# Redesigning a minibinder for Nothobranchius interleukin 17a/f1

Target, interleukin 17a/f1: MPCGEDCYHANRRETQYFKHVSDLWNSSVAPWTLQNRPNVGGQYGSIQEAVCTTCQIENMIAKPIKVQISVLRRMAAGTDHIWCRCPTEVTVGCTCVRKQ

Starting binder, 89 residues: NLYMKKELRKALKQIKKYLKEIKKRENMTDKEAKELMIEIAKFLQETQQKLILAGMIIFEVDENPTKEDLKVIADALEENKESIKKLLQ

Folding the sequences together gives this model.
């Protein structure tokens, strides 16, 4: 079985992004907490991602910063199994943006 | 920058080490393979959090993997290795 809707994006071009966003979680004007996201079907390991709290600047709101990774998932296929490469968005931090 | 290249080189070295361990898997039991897969999965998840490399491949380990699943993991490690090499050039 495919890994859901996002499996069709497996050939998406790589966008390179380099940043130590984990050190910014508490010192940013858009701070965040880290939460583990359980993976469907996985028992060991998890995806850790940022959850925005608030924007400390008036008239701005916190918006997530997202990147795409690939998650391999082992899925049942009848009496056997297959591995599906699933494109997955992960929130890596937050930023303040102007309200509309 | 020098910090990013240092961390990329550390990750590359560790990936090469895991690829060697997988190739030496003659007579590895399914239990031993599961333990190695968990170790590799944790390493990739930690590396993704630290370096935030778009297009990086990670995985999670289910309840009953087999030693044959290491072939899939090795292929993912080879892809991550080549991606890191490109960034270091």
């Amino acid at each position: 079985m495919p890994c859901g809707e996002d499996c069709y994006h497996a050939n998406r071009r790589e966008t390179q992004y380099f940043k130590h966003v984990s050190d910014l979680w508490n010192s940013s004007v858009a701070p965040w907490t880290l939460q583990n996201r359980p993976n469907v079907g996985g028992q060991y390991g998890s995806i850790q991602e940022a959850v925005c709290t608030t924007c400390q600047i008036e008239n701005m709101i916190a918006k997530p910063i997202k990147v795409q990774i690939s998650v391999l998932r082992r899925m049942a296929a009848g009496t056997d199994h297959i591995w599906c490469r699933c494109p997955t968005e992960v929130t890596v931090g937050c930023t303040c943006v102007r309200k509309q | 920058n020098l910090y990013m290249k240092k961390e990329l080189r550390k990750a590359l070295k560790q990936i090469k080490k895991y690829l060697k361990e997988i190739k030496k898997r003659e007579n590895m039991t399914d239990k031993e393979a599961k333990e190695l897969m968990i170790e590799i999965a944790k390493f990739l998840q930690e590396t993704q959090q630290k370096l935030i490399l778009a297009g990086m491949i990670i995985f999670e380990v289910d309840e009953n993997p087999t030693k044959e699943d290491l072939k899939v993991i090795a292929d993912a490690l080879e892809e991550n290795k080549e991606s890191i090499k490109k960034l270091l050039q």

In the starting model, the binder's short strand (residues 57 to 59) and adjoining loops ran along the target strand from Gln68 to Leu72. Binder helix 2 met the target around Tyr44 to Gln48, and helix 3 reached target Arg74, Trp83 and Arg85.

All structures and outcomes here were computed, and none came from an assay. Each mutant carried substitutions in the best binder so far, called the parent, and was compared with it.

## 1. Positions 59 and 60

Predicted binding under phenylalanine 59 to leucine and glutamate 60 to alanine was greatly impaired. In the parent, strand residue Phe59 had rested against target Leu72, and loop residue Glu60 against target Asn39. The mutant found no reliable docking position, and neither substitution could be blamed separately.

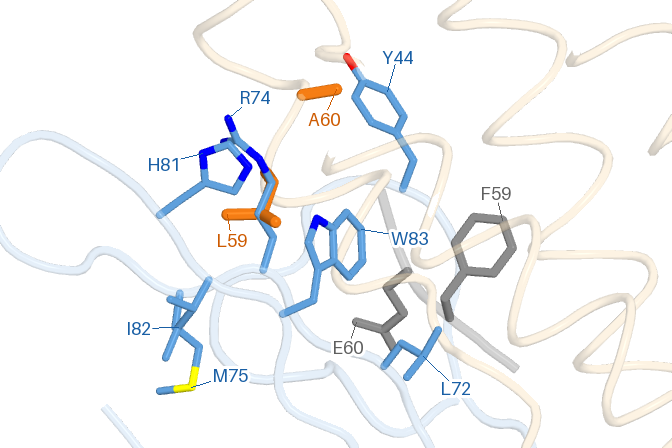
Leu59 and Ala60 overlaid on the parent's pose near target Tyr44, Leu72 and Arg74, with old side chains gray, new ones orange and target residues blue. Here and below, any dashes link polar atoms that lie close in one sampled model; the text counts only contacts that most of the models share.

## 2. Position 57

In silico, isoleucine 57 to valine raised affinity, and this mutant became the parent. The shorter strand side chain kept its contact with target Leu72 and added target Ser70. Valine suits strands and may have fitted more neatly, although contacts elsewhere also changed, including a new hydrogen bond from binder Lys34 to target Tyr44.

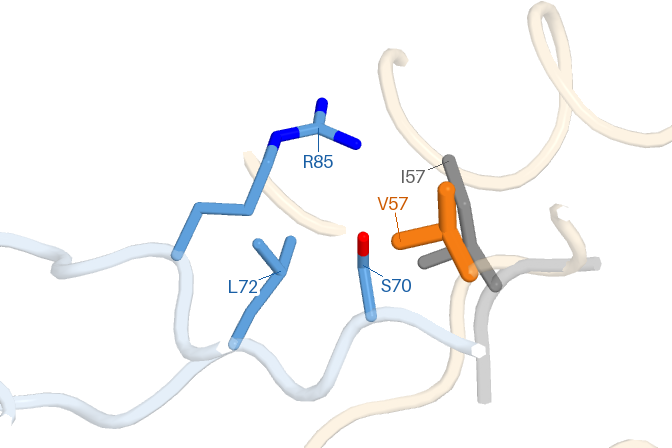
Isoleucine 57 to valine, with target Ser70, Leu72 and Arg85.

## 3. Positions 57 and 59

Valine 57 to serine with phenylalanine 59 to proline sharply weakened modelled binding. Both positions lost their hold on target Leu72, the binder shifted, and its Ile58 left target Ile69 and Val71. Serine offers little hydrophobic surface and proline disrupts strands, so either could have been responsible.

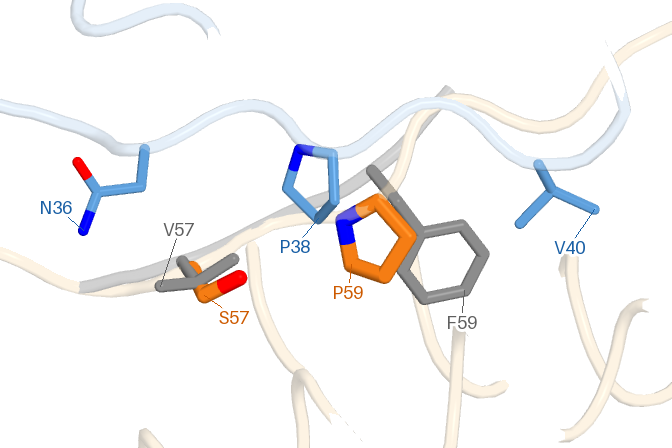
Ser57 and Pro59, with the parent overlaid on the mutant's pose, near target Asn36, Pro38 and Val40.

## 4. Positions 54, 61 and 72

With alanine 54 to isoleucine, valine 61 to leucine and valine 72 to isoleucine, predicted binding suffered badly. The original residues had touched target Val67, Tyr44 and Trp83, respectively. All the replacements were larger, so crowding was plausible, but no trustworthy complex emerged to show it.

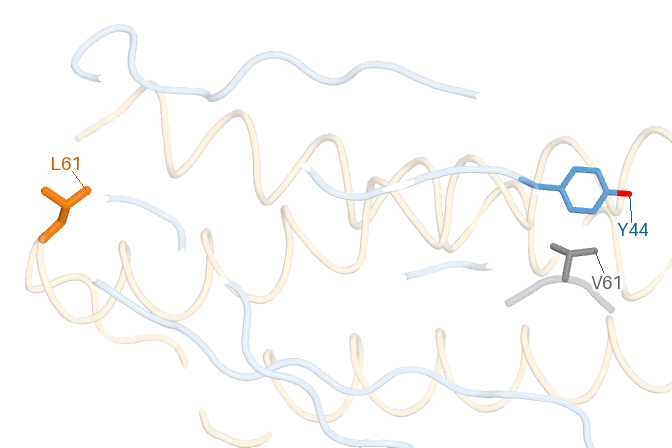
Valine 61 to leucine overlaid on the parent's pose, beside target Tyr44.

## 5. Positions 21, 49 and 57

The next mutant combined glutamate 21 to lysine, glutamine 49 to asparagine and valine 57 to isoleucine. It was predicted to bind more strongly than the parent and replaced it. On helix 2, Asn49 kept glutamine's contacts with target Ile47 and Gln48 and added hydrogen bonds to the backbone of target Ser46 and Gln48. The shorter amide was the likeliest contributor, though it was not tested alone: position 21 had no lasting target contact, and position 57 kept the same partners.

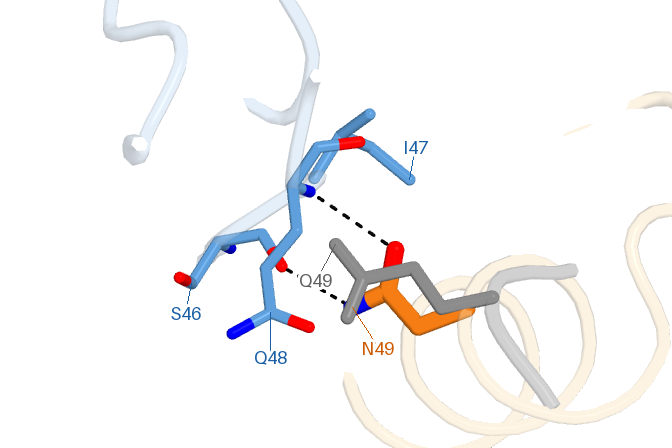
Glutamine 49 to asparagine, with the parent overlaid on the mutant's pose, beside target Ser46, Ile47 and Gln48.

## 6. Positions 38, 45 and 57

Isoleucine 38 to methionine, glutamine 45 to tryptophan and isoleucine 57 to leucine rendered the binder far less potent in the model. Met38 still touched target Tyr44. On helix 2, Trp45 reached target Ile69 and Val71 but gave up glutamine's hydrogen bonds to the backbone of target Gly41 and Ser46. Leu57 left target Ser70 and Leu72 for Arg85. The added hydrophobic contact apparently could not offset these losses.

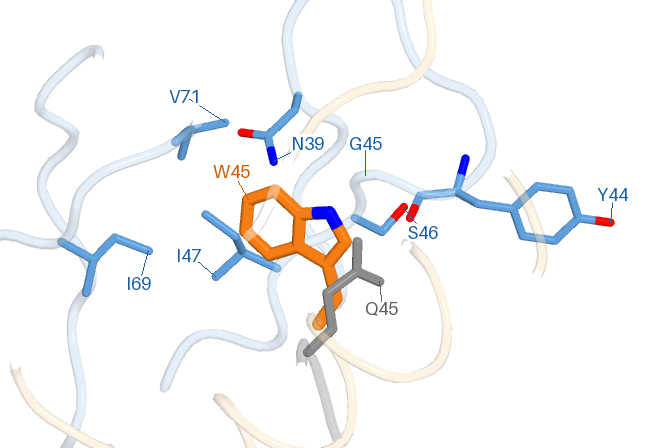
Glutamine 45 to tryptophan, with target Ser46, Ile47, Ile69 and Val71.

## 7. Position 49

Computed binding under asparagine 49 to glutamate was severely impaired. Glu49 still touched target Gln48 but lost the hydrogen bonds to the target backbone and the contact with target Ile47. A carboxylate cannot donate hydrogen bonds as an amide does, and its charge was probably unwelcome near backbone carbonyls.

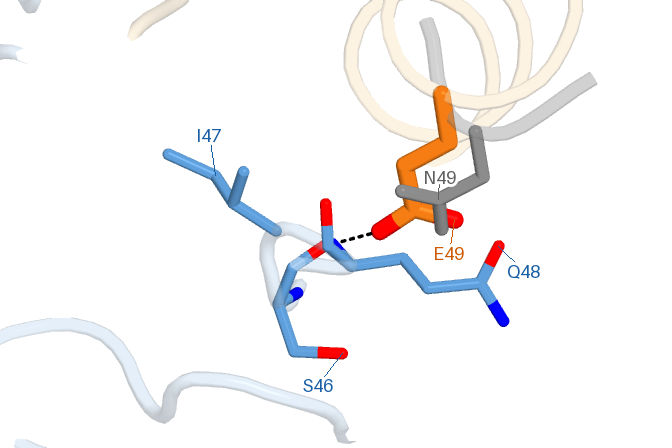
Asparagine 49 to glutamate, with target Ser46, Ile47 and Gln48.

## 8. Position 56

In silico, methionine 56 to glycine lowered affinity greatly. Met56, just before the binder's strand, had touched target Phe18 and paired its backbone with target Ser70. Gly56 only grazed target Ile69 and Ser70, and the binder shifted. Glycine's flexibility probably loosened the entry to the strand.

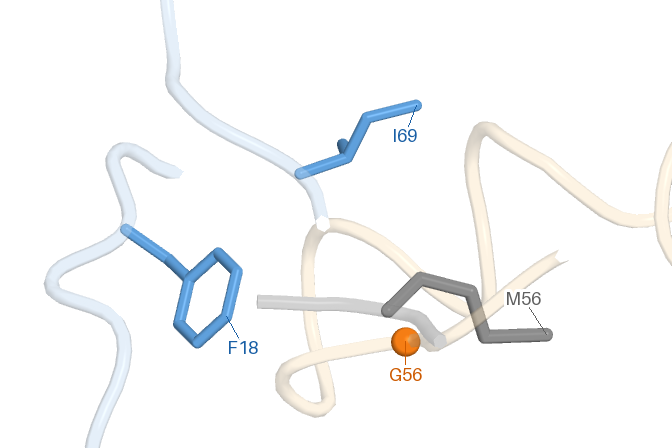
Methionine 56 to glycine, with target Phe18 and Ile69.

## 9. Positions 49 and 58

Asparagine 49 to glutamine with isoleucine 58 to threonine weakened predicted binding. Gln49 lost asparagine's hydrogen bonds. Thr58 preserved the backbone pairing with target Ser70 and Leu72 but lost isoleucine's packing against target Ile47, Ile69 and Val71. That hydrophobic patch presumably suited a polar side chain poorly, although either substitution could have caused the decline.

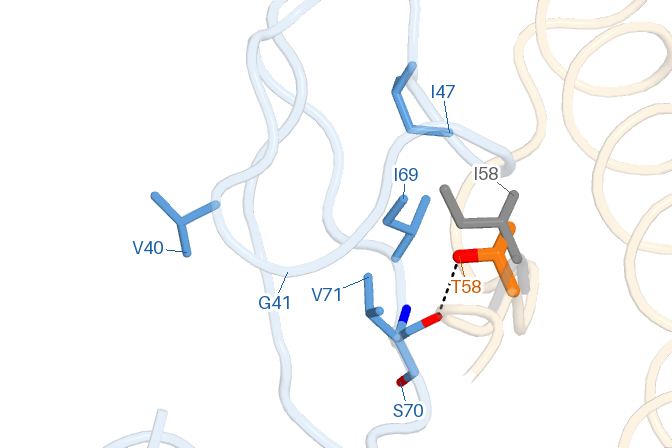
Isoleucine 58 to threonine, with target Ile47, Ile69, Ser70 and Val71.

## 10. Positions 58, 60 and 69

With isoleucine 58 to valine, glutamate 60 to tyrosine and aspartate 69 to serine, modelled binding suffered heavily. No dependable complex formed. In the parent, Ile58 had covered the hydrophobic patch, while Glu60 and helix 3's Asp69 had formed salt bridges with target Arg73 and Arg74, respectively. Trimming the packing while removing these charges may have been too much.

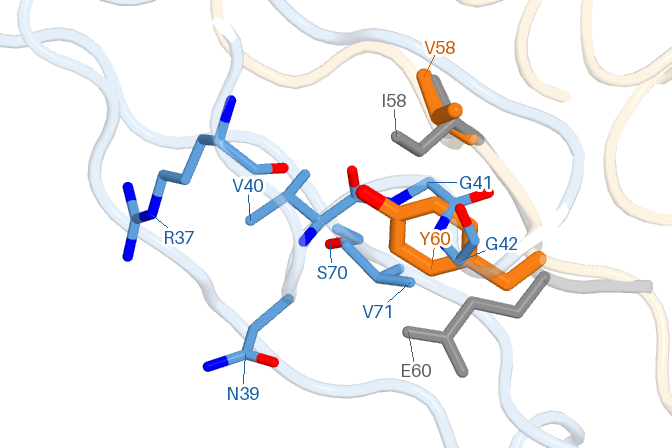
Val58 and Tyr60 overlaid on the parent's pose, near target Gly41, Gly42, Ser70 and Val71.

## 11. Position 59

A mutant carrying only phenylalanine 59 to leucine was predicted to bind far more weakly than the parent. It could not be docked convincingly. Phe59 had lain against target Leu72, and hydrophobicity alone was evidently insufficient there. The broad ring may have packed better or supported the binder's own fold.

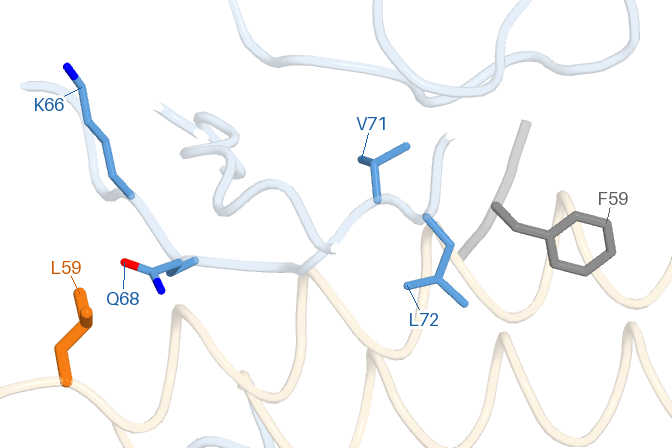
Phenylalanine 59 to leucine overlaid on the parent's pose, near target Val71 and Leu72.

## 12. Positions 57, 59 and 60

Isoleucine 57 to valine, phenylalanine 59 to leucine and glutamate 60 to alanine left the binder much less potent in the calculations. Again there was no reliable placement. Valine had helped in mutant 2, but here it could not make up for losing the ring against target Leu72 and the charge beside target Arg73.

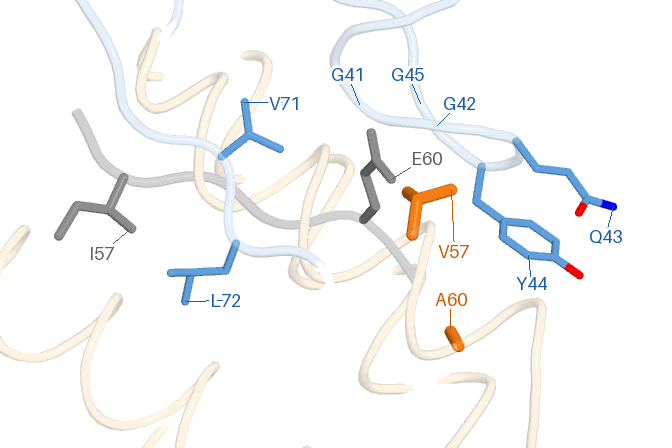
Val57 and Ala60 overlaid on the parent's pose, near target Gly41, Gly42, Val71 and Leu72.

## 13. Position 60

Predicted binding under glutamate 60 to leucine was greatly impaired. Glu60 had nestled against target Gly41, Gly42 and Val71, bridged to target Arg73 and paired its backbone with target Leu72. Leucine, similar in size but uncharged, gave no credible complex, which suggested that the carboxylate mattered.

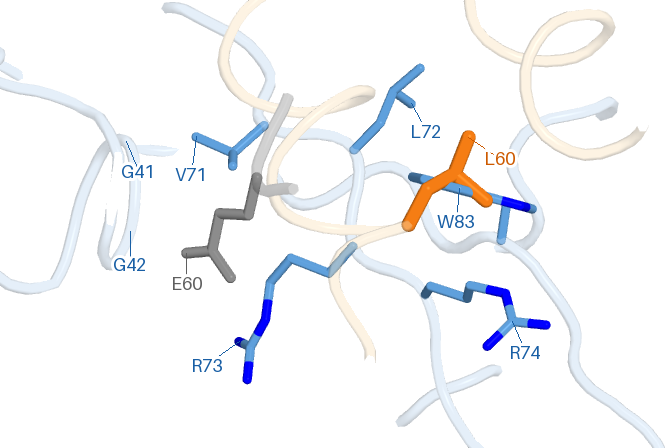
Glutamate 60 to leucine overlaid on the parent's pose, near target Gly41, Gly42, Leu72 and Arg73.

## 14. Positions 54 and 57

In silico, alanine 54 to glutamate with isoleucine 57 to valine raised affinity, and the pair was carried forward. In the loop before the strand, Glu54 kept alanine's contact with target Val67, reached target Gln68 and hydrogen-bonded to its backbone. Val57 stayed on target Ser70 and Leu72. The new bond may have secured the loop, but valine had helped before, so the credit could not be divided.

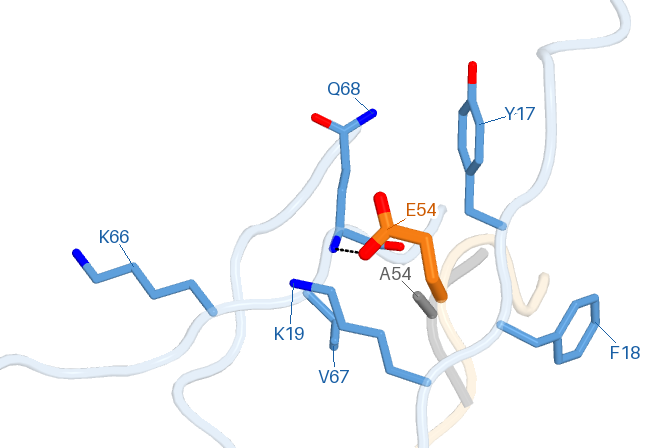
Alanine 54 to glutamate, with target Lys66, Val67 and Gln68.

## 15. Positions 61 and 62

Valine 61 to phenylalanine with aspartate 62 to lysine drastically weakened computed binding. In the loop after the strand, Val61 had touched target Tyr44 and Asp62 had formed a salt bridge with target Arg74. The mutant had no convincing bound structure; crowding by the ring and repulsion between lysine and arginine were both possible causes.

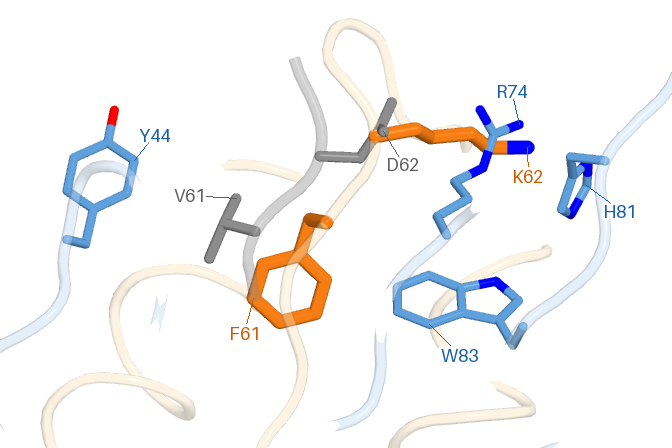
Phe61 and Lys62 overlaid on the parent's pose, near target Tyr44 and Arg74.

## 16. Positions 14, 56 and 87

With glutamine 14 to glutamate, methionine 56 to phenylalanine and leucine 87 to glutamate, predicted binding was essentially unaffected, and the parent was retained. Position 14 stayed off the interface, and Glu87 on helix 3 still touched target Phe18. Unlike glycine, Phe56 preserved the backbone bond to target Ser70, suggesting that backbone shape mattered more there than the particular side chain.

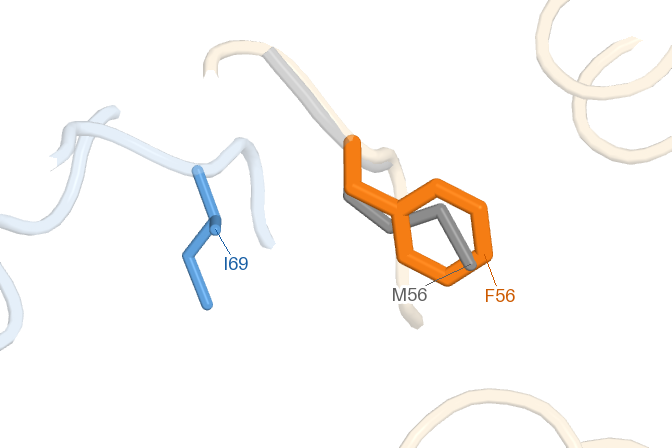
Methionine 56 to phenylalanine, beside target Ile69.

## 17. Positions 53, 54 and 69

A mutant with leucine 53 to methionine, glutamate 54 to lysine and aspartate 69 to glutamine was expected to bind far more weakly than the parent. Met53 still met target Phe18, but Lys54 lost the hydrogen bond to target Gln68 and merely brushed the surface. Gln69 kept touching target Trp83 while losing the salt bridge to target Arg74 and hydrogen bonds to target His81 and Trp83. Binder Val57 also lost its contacts. Removing either acid could have contributed.

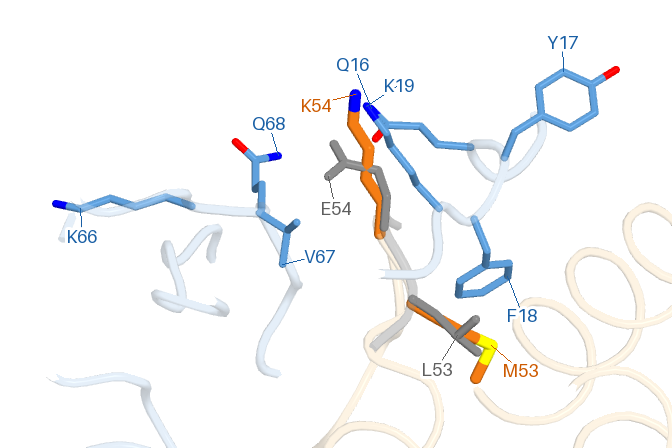
Lys54 and Met53, with target Gln16, Tyr17, Phe18, Val67 and Gln68.

## What the target wanted

The best design was mutant 14: NLYMKKELRKALKQIKKYLKKIKKRENMTDKEAKELMIEIAKFLQETQNKLILEGMVIFEVDENPTKEDLKVIADALEENKESIKKLLQ

It differed from the start by glutamate 21 to lysine, glutamine 49 to asparagine, alanine 54 to glutamate and isoleucine 57 to valine. Its predicted binding was far better, and its interface was modelled with confidence.

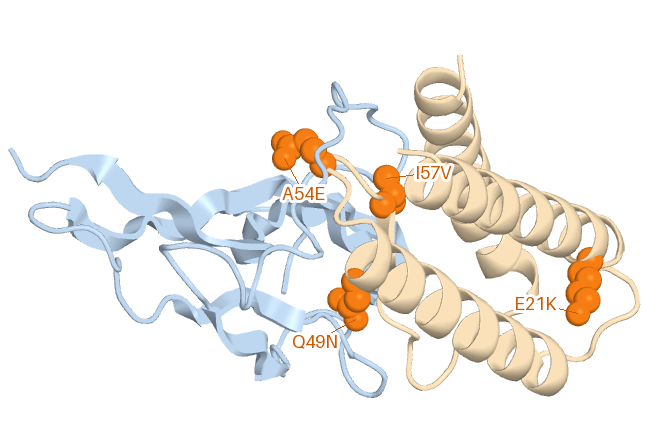
The final complex, with the target pale blue, the binder pale orange and side chains that differ from the start as orange spheres.

The predictions favored a binder whose residues 55 to 60 paired their backbone with the target strand from Gln68 to Leu72. Along that stretch, the preferred side chains were valine or isoleucine at 57, isoleucine at 58 for the target's hydrophobic patch, and phenylalanine at 59 against target Leu72.

Around this core, the models favored amides at binder positions 45 and 49, glutamine and asparagine respectively, to hydrogen-bond with the target backbone from Ser46 to Gln48. They also favored acids: Glu60 facing target Arg73, Asp62 and Asp69 facing target Arg74, and Glu54 beside target Gln68. Of these acids, only Glu60 was tested alone.

The clearest things to avoid, each sharply lowering predicted binding by itself, were glutamate at 49, glycine at 56, and leucine at 59 or 60. Bulkier residues at 45 and 61, proline in the strand, and lysine at 54 or 62 also fared poorly, though only in combination with other substitutions.